The target is an F-box domain-containing protein from Hypocreomycetidae.

Target sequence: MAAAVQQQQQQQQQQQQQQQQQQQEPHKTGFLDLPVEIRLEIYDQLLITAPYTRCGRPCPEQKVHASLLRTNHQIHDEAVDLLYGHNTFLSHPTLLTSFPRLRNWYGPVKESSIIPSIRRFHTQVRLDVDLPYDADTVTKAYSGLDELTIDVVQSMFLGVGYRNLRMFEGVRGVKKVTITGSTTGFEDYVEWLKVVMMTTPGDEVPEFVPQQQAGWIQRLATVHY

Starting minibinder sequence: MTLREKVIEDLEYLKEEGVEISEEQVEAALDYVDKDIELLEKLKEKYGASYYVPAFIVVDYIVYGEEYENFEDYAEELFKEYKEHLR

This is the structural model for those sequences.
Amino acid sequence: MAAAVQQQQQQQQQQQQQQQQQQQEPHKTGFLDLPVEIRLEIYDQLLITAPYTRCGRPCPEQKVHASLLRTNHQIHDEAVDLLYGHNTFLSHPTLLTSFPRLRNWYGPVKESSIIPSIRRFHTQVRLDVDLPYDADTVTKAYSGLDELTIDVVQSMFLGVGYRNLRMFEGVRGVKKVTITGSTTGFEDYVEWLKVVMMTTPGDEVPEFVPQQQAGWIQRLATVHY
Amino acid sequence: MTLREKVIEDLEYLKEEGVEISEEQVEAALDYVDKDIELLEKLKEKYGASYYVPAFIVVDYIVYGEEYENFEDYAEELFKEYKEHLR
Repeated sequence: MAAAVQQQQQQQQQQQQQQQQQQQEPHKTGFLDLPVEIRLEIYDQLLITAPYTRCGRPCPEQKVHASLLRTNHQIHDEAVDLLYGHNTFLSHPTLLTSFPRLRNWYGPVKESSIIPSIRRFHTQVRLDVDLPYDADTVTKAYSGLDELTIDVVQSMFLGVGYRNLRMFEGVRGVKKVTITGSTTGFEDYVEWLKVVMMTTPGDEVPEFVPQQQAGWIQRLATVHY
Repeated sequence: MTLREKVIEDLEYLKEEGVEISEEQVEAALDYVDKDIELLEKLKEKYGASYYVPAFIVVDYIVYGEEYENFEDYAEELFKEYKEHLR
């Protein structure tokens, strides 16, 4: 009985000494032994990609290696804001900032606690369909962002006006707004809307006076030859 | 729009955006709608969501292959996260 207990204690001491020797091994260089500045440069290369632009599939872009965040707690804490704060995420086409994606071929962000860390959104707005959300929902989703990119799409009808963009007229406090795509014929409205969305909440914004829908036909009829 | 129609619409959107979606995945998504419609309606009412949320849940479960063992637990978790986000 005494010999068995002593042997077990010796085995535990040997295991502890082996662990201490492994932890004290000199010149073993791991990733976490690098200076934090070097680790951050590596994270930039792995986690940050160019803002989304519509291009045919496949789109040539750097792969985002988000699995890095699951390897180690320290790496997660150091790198997570690069993924969520510096990339532009795609809003969901009907749920807006619920379940956003970095790209459509990645899984969505499902944890609600992460959504406030996402500072940059890209949203597609179709002009030729009824939108599946209202202005109050849009205002809550997009106000206060660092960046909002609106990609305006028209697929069926020429001369569709800016009616669907009016959903965004309540958005405020966005630091940078970009509106691209099918905006021919209402560029004045687009520039006005950008100013409105970048205005601090509570500040006055000018009214926009809409042009009549029949104006393009009337302009054609009055074209000077 | 019905839930089934919305699931089809969401799958077509993902295809247009370059996500590969097999015929088996489309069939599986529609089978989940048909089999779990009562569960999804109960959860939708419990959490005060539009039918867009259950459509998202079905599509996401099938296309992105989550590590959940059963759909019922997955659906409840996502409805909770949706509600928490809107608070």

All structures and binding changes here are computed by a model that judges predicted interfaces, and none is measured.

Q: How does Y52F, in the binder's third helix, compare with the starting design?

A: It is predicted to be very harmful, so the starting design remains the reference. The tyrosine lies against target T94 and P132, whereas the phenylalanine variant cannot be placed reliably. Only a hydroxyl is removed, and it has no evident hydrogen bond to the target, so the contacts do not explain the loss.

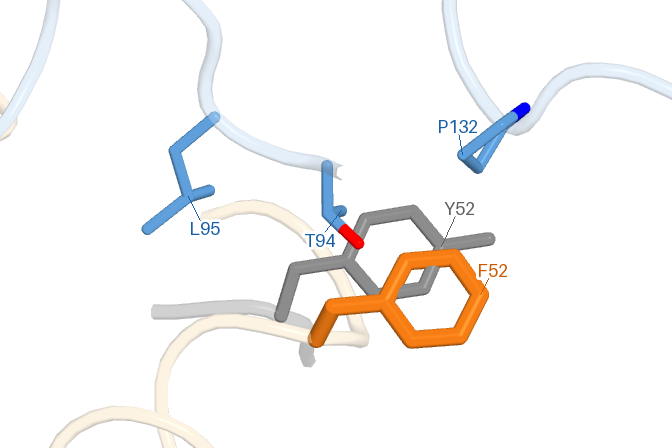
Y52F beside target T94, L95 and P132, with the old side chain gray, the new one orange and target residues blue. Here and below, any dashes link polar atoms that lie close in one sampled model; the discussion ignores those that don't recur across predictions.

Q: What does E17D do in the binder's first helix?

A: This substitution is predicted to be very helpful, and the variant becomes the reference. Aspartate keeps glutamate's hydrogen bonds to target Y52 and N104 and now also rests against that tyrosine, while binder Y13 gains contact with target N104. The shorter acid probably lets the helix sit closer while serving the same polar partners.

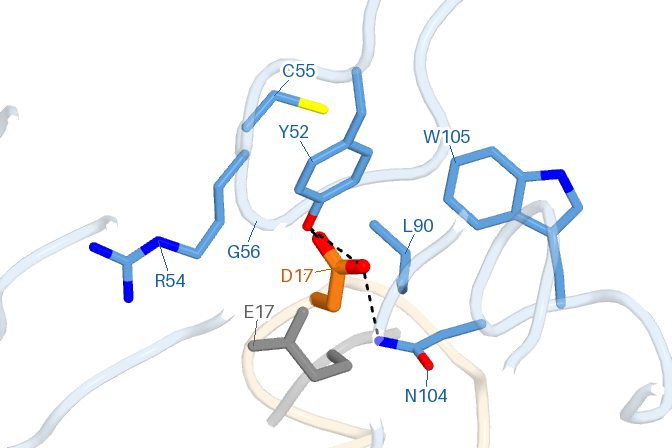
E17D with target Y52, R54 and N104.

Q: With D17 in place, what follows from K6A, earlier in that helix?

A: K6A is predicted to be helpful and joins E17D in the reference. The lysine touches target T94, while alanine makes no lasting contact. However, binder D10 gains a hydrogen bond to target H92, and binder Y52 reaches target L95. Removing a long, flexible side chain may let these neighbors settle.

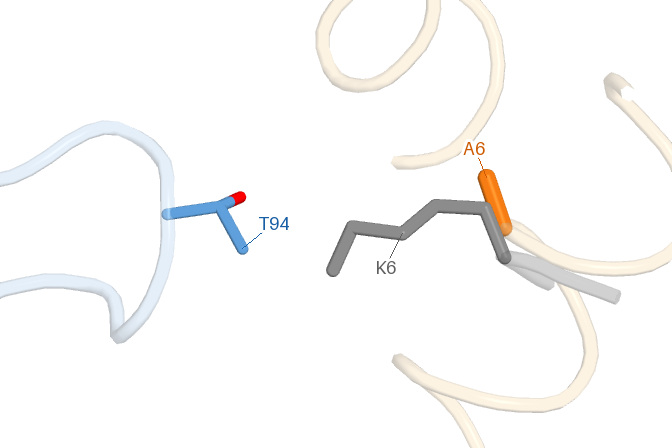
K6A beside target T94.

Q: How does Y64K fare in the loop after the binder's third helix?

A: The change is predicted to be harmless, with no clear gain, so the reference stands. Tyrosine hydrogen-bonds to target R101 and the N104 backbone and lies along R101, W105, Y106 and G107. Lysine only grazes the last two. New interactions, including a salt bridge from binder D60 to target R101, may compensate.

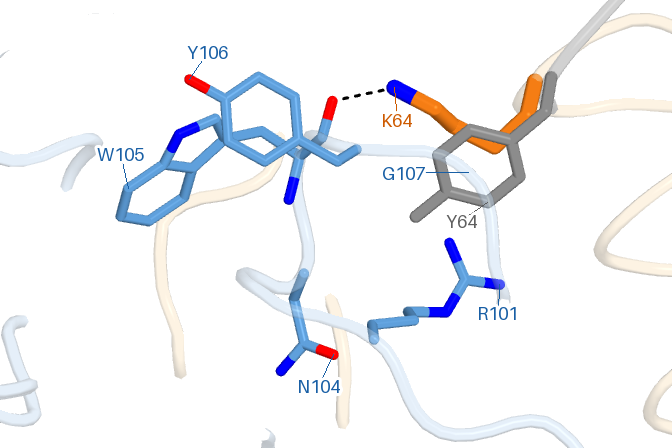
Y64K with target R101 and N104 through G107.

Q: What happens with F56E in the binder's third helix?

A: It is predicted to be severely harmful and is dropped. Phenylalanine nestles among target H92, L95, F99 and P108, and with glutamate the model finds no dependable binding arrangement. Losing the ring and pushing a charge into this largely nonpolar patch are both likely to be costly.

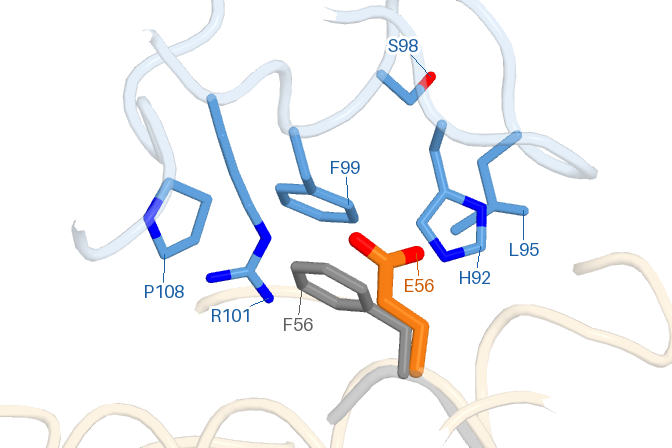
F56E, overlaid on the earlier design's pose, with target H92, L95, F99 and P108.

Q: What is the effect of E84Y, near the end of the binder's fourth helix?

A: Tyrosine here is predicted to be harmful, so E84 stays. Glutamate rests against target S112, which the ring only brushes. Neighboring binder H85 also loses its hold on target T97, though it gains a hydrogen bond to the target's F99 backbone. The bulky ring may shift the helix end without finding a useful surface.

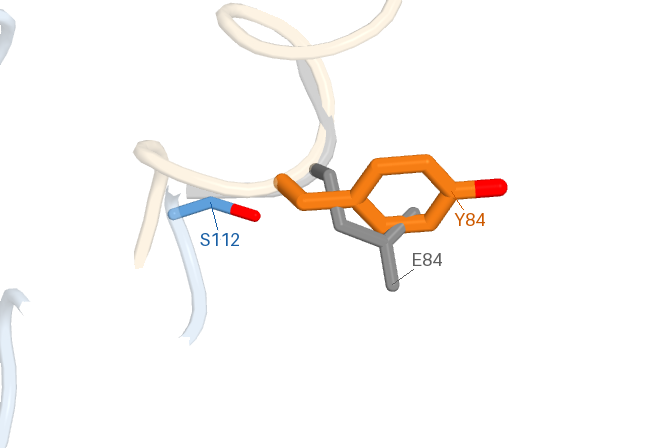
E84Y beside target S112.

Q: How does L78W, in the same helix, turn out?

A: It is predicted to be strongly harmful, and leucine is retained. Leucine touches target F99, and tryptophan extends that contact to P108 and K110. Yet binder D60 loses its salt bridge to target K110, binder Y74 its hydrogen bond to that lysine, and binder E81 a hydrogen bond to target S112. The larger side chain seems to disrupt polar pairings worth more than its added surface.

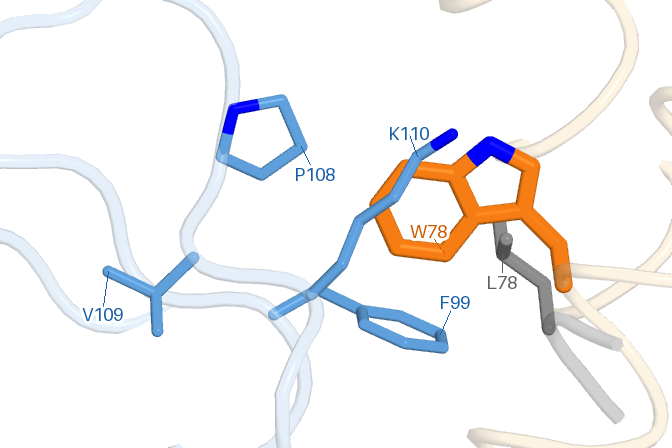
L78W with target F99, P108 and K110.

Q: What about V19S, in the loop after the binder's first helix?

A: The variant is predicted to be very harmful and is set aside. Valine sits against target N104, whereas serine hydrogen-bonds to that residue's backbone. Farther away, binder E84 loses touch with target S112. A new hydrogen bond may be poor compensation for valine's nonpolar bulk, since serine must shed water to form it.

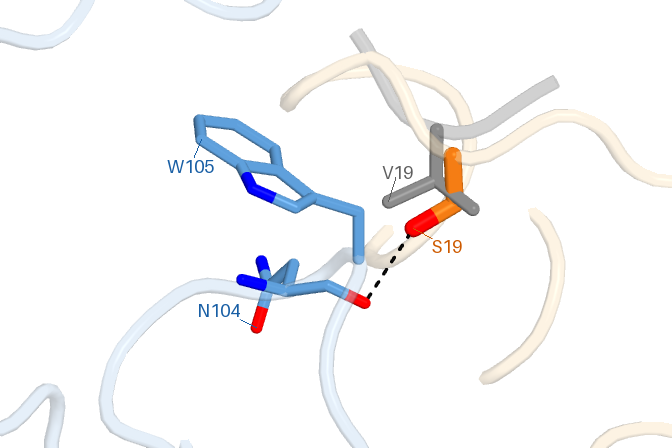
V19S with target N104 and W105.

Q: What does D17K do in the binder's first helix?

A: Lysine is predicted to be highly harmful, leaving D17 in the reference. It still touches target N104 but trades aspartate's hydrogen bonds with target Y52 and N104 for a bond to Q124. Binder Y13 also lets go of target N104, and binder D10 of target H92. Together with E17D, this suggests that the site suits a short hydrogen-bond acceptor.

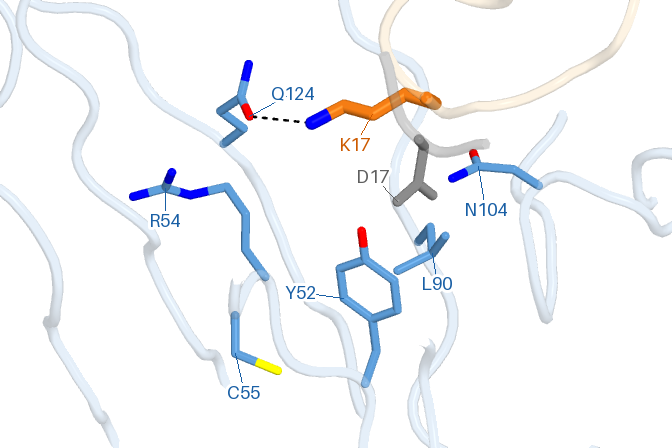
D17K with target Y52, N104 and Q124.

Q: How does E81D fare in the binder's fourth helix?

A: This substitution is predicted to be very harmful and is not kept. Both acids hydrogen-bond to the side chain and backbone of target S112, and D81 adds a bond through its own backbone. However, binder E84 loses target S112, and binder H85 loses target T97. The shorter acid may pull the helix out of position to reach its partner.

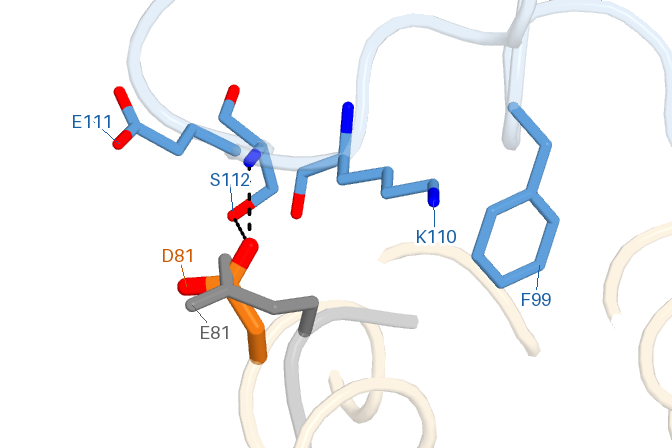
E81D with target K110, E111 and S112.

Q: What results from F56I in the binder's third helix?

A: Isoleucine is predicted to be markedly harmful, so F56 remains. It keeps phenylalanine's contacts with target H92, L95 and F99 but misses P108. Binder Y52, Y74 and L78 also lose contact or bonding with target P132, K110 and F99, respectively. Taken with F56E, this suggests that the patch needs the ring's size and flat shape as well as nonpolar character.

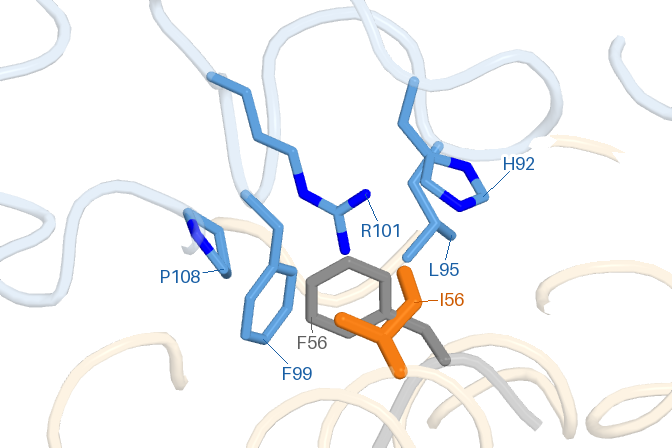
F56I with target H92, L95, F99 and P108.

Q: How does the binder respond to Y52T, a turn earlier in that helix?

A: The substitution is predicted to be harmful, and tyrosine stays. Threonine touches only target T94, giving up L95 and P132. Shorter reach plausibly contributes, but size cannot be the whole story, because Y52F keeps the ring and also fares poorly.

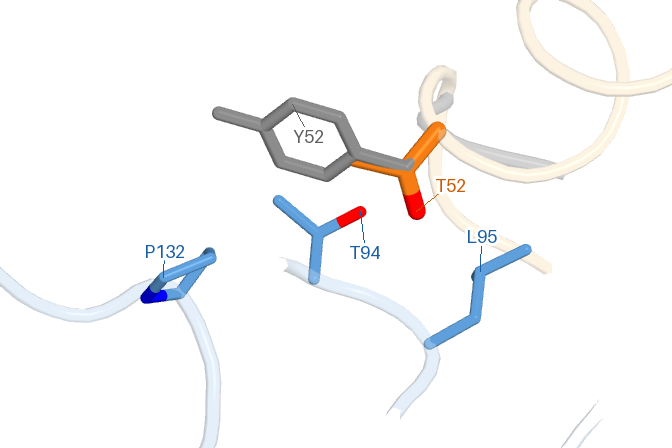
Y52T with target T94, L95 and P132.

Q: What comes of D10K in the binder's first helix?

A: It is predicted to be severely harmful and is discarded. Aspartate hydrogen-bonds to target H92, while the lysine variant yields no trustworthy model of the complex. A long, positively charged side chain is probably a poor substitute for a compact acceptor facing this histidine.

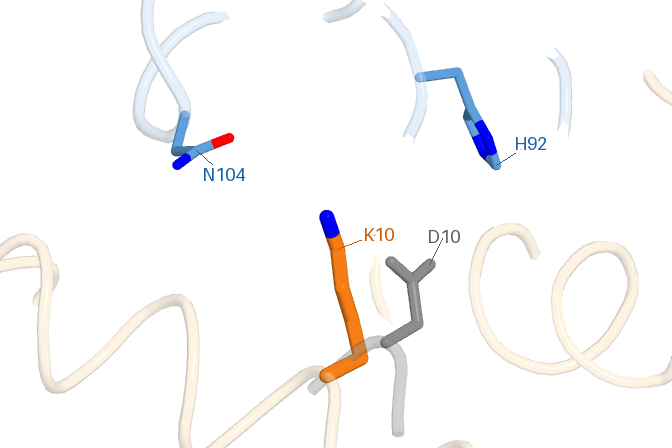
D10K with target H92 and N104.

Q: What does Y82T do in the binder's fourth helix?

A: Threonine is predicted to be harmful here, so the reference is unchanged. Tyrosine covers target S98 and F99, but threonine reaches only F99. Binder Y74 also loses its hydrogen bond to target K110. New salt bridges from binder E16 and D60 to target R54 and R101, respectively, apparently cannot make up for the ring's broad surface.

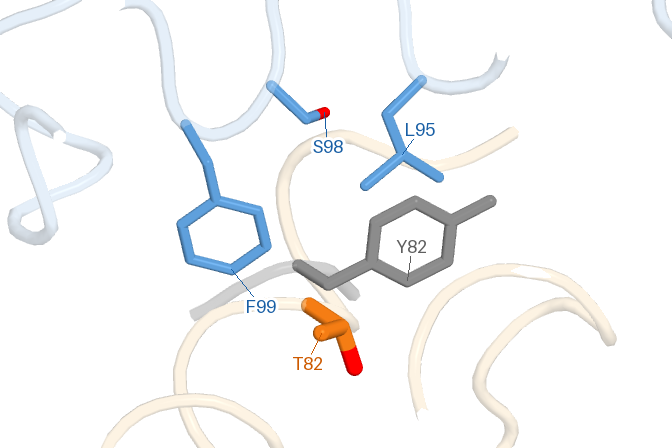
Y82T with target L95, S98 and F99.

Q: How does L14Q play out in the binder's first helix?

A: This variant is predicted to be harmful and goes no further. Leucine leans on target N104, while glutamine merely skims target P93. Binder Y13 loses its grip on target N104 too, and binder D17 no longer rests against target Y52. Although the target's asparagine is polar, a nonpolar neighbor seems to help organize the contacts around it.

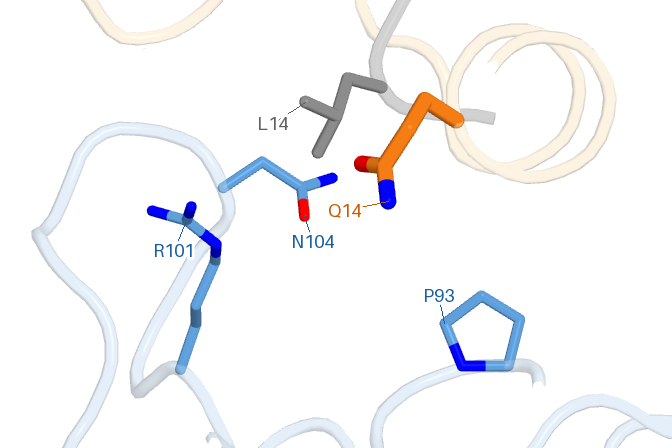
L14Q with target P93, R101 and N104.

Q: What is the result of Y13T at the adjacent binder position?

A: Y13T is predicted to be harmful, and the reference keeps its tyrosine. That residue spans target P93 and N104 and hydrogen-bonds to the latter. Threonine retains only the proline contact, and binder D10 loses its bond to target H92. Threonine has a hydroxyl too, but probably holds it too near the backbone to reach the asparagine.

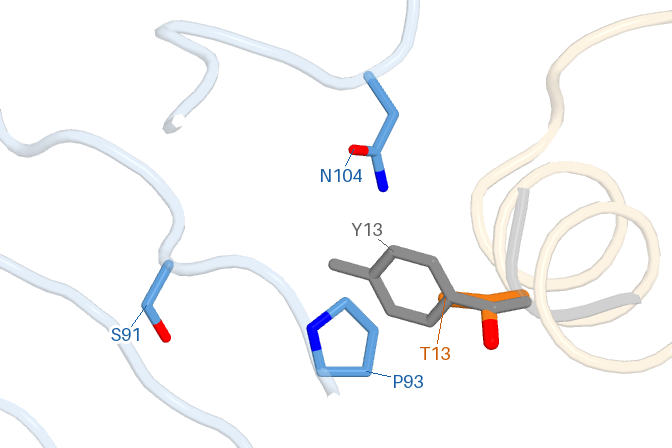
Y13T with target S91, P93 and N104.

Q: And Y13M, at the same position?

A: Methionine is also predicted to be harmful and is not adopted. It touches target P93 but loses tyrosine's contact and hydrogen bond with target N104, although binder D60 gains a salt bridge to target R101. Both substitutions suggest that this position benefits from reach combined with a hydrogen-bonding tip.

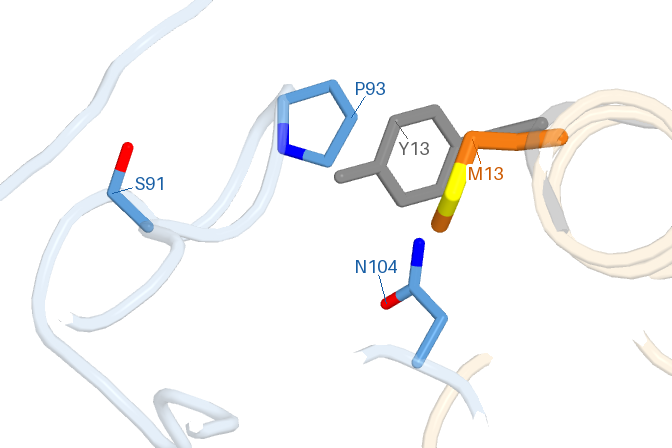
Y13M with target S91, P93 and N104.

The best design overall carries K6A/E17D and is predicted to bind much better than the starting design, with a confidently modelled interface.

Final sequence: MTLREAVIEDLEYLKEDGVEISEEQVEAALDYVDKDIELLEKLKEKYGASYYVPAFIVVDYIVYGEEYENFEDYAEELFKEYKEHLR

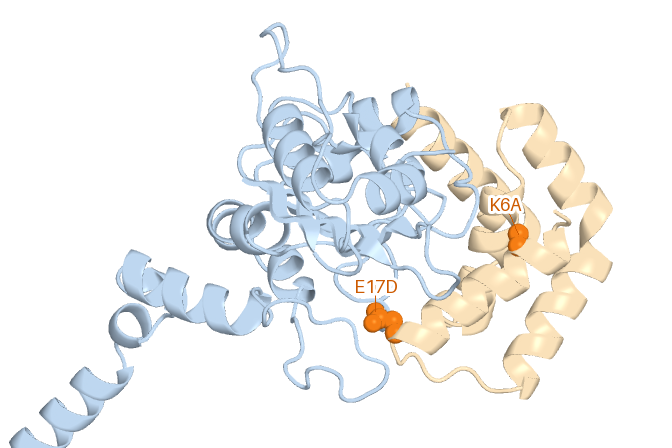
The final complex, with the target pale blue, the binder pale orange and the side chains changed by K6A/E17D as orange spheres.

For this target, the predictions favor aromatic binder residues over the stretch from target H92 to F99. Binder F56 fills the patch formed by target H92, L95, F99 and P108, binder Y52 covers target T94, L95 and P132, and binder Y82 covers target S98 and F99. Around target N104, they favor a short acid at binder position 17, tyrosine at 13, and nonpolar L14 and V19. Binder D10 supplies an acceptor for target H92, and a small residue is preferred at binder position 6.

Near target K110 and S112, the predictions favor glutamate at binder positions 81 and 84, with leucine at 78 leaving room for binder D60 and Y74 to pair with the target's lysine. Binder Y64 tolerates replacement by lysine despite its extensive contacts. The changes to avoid, by these predictions, are lysine at binder 10 or 17, polar replacements at 14, 19 or 56, smaller side chains at 13, 52, 56, 81 or 82, and added aromatic bulk at 78 or 84.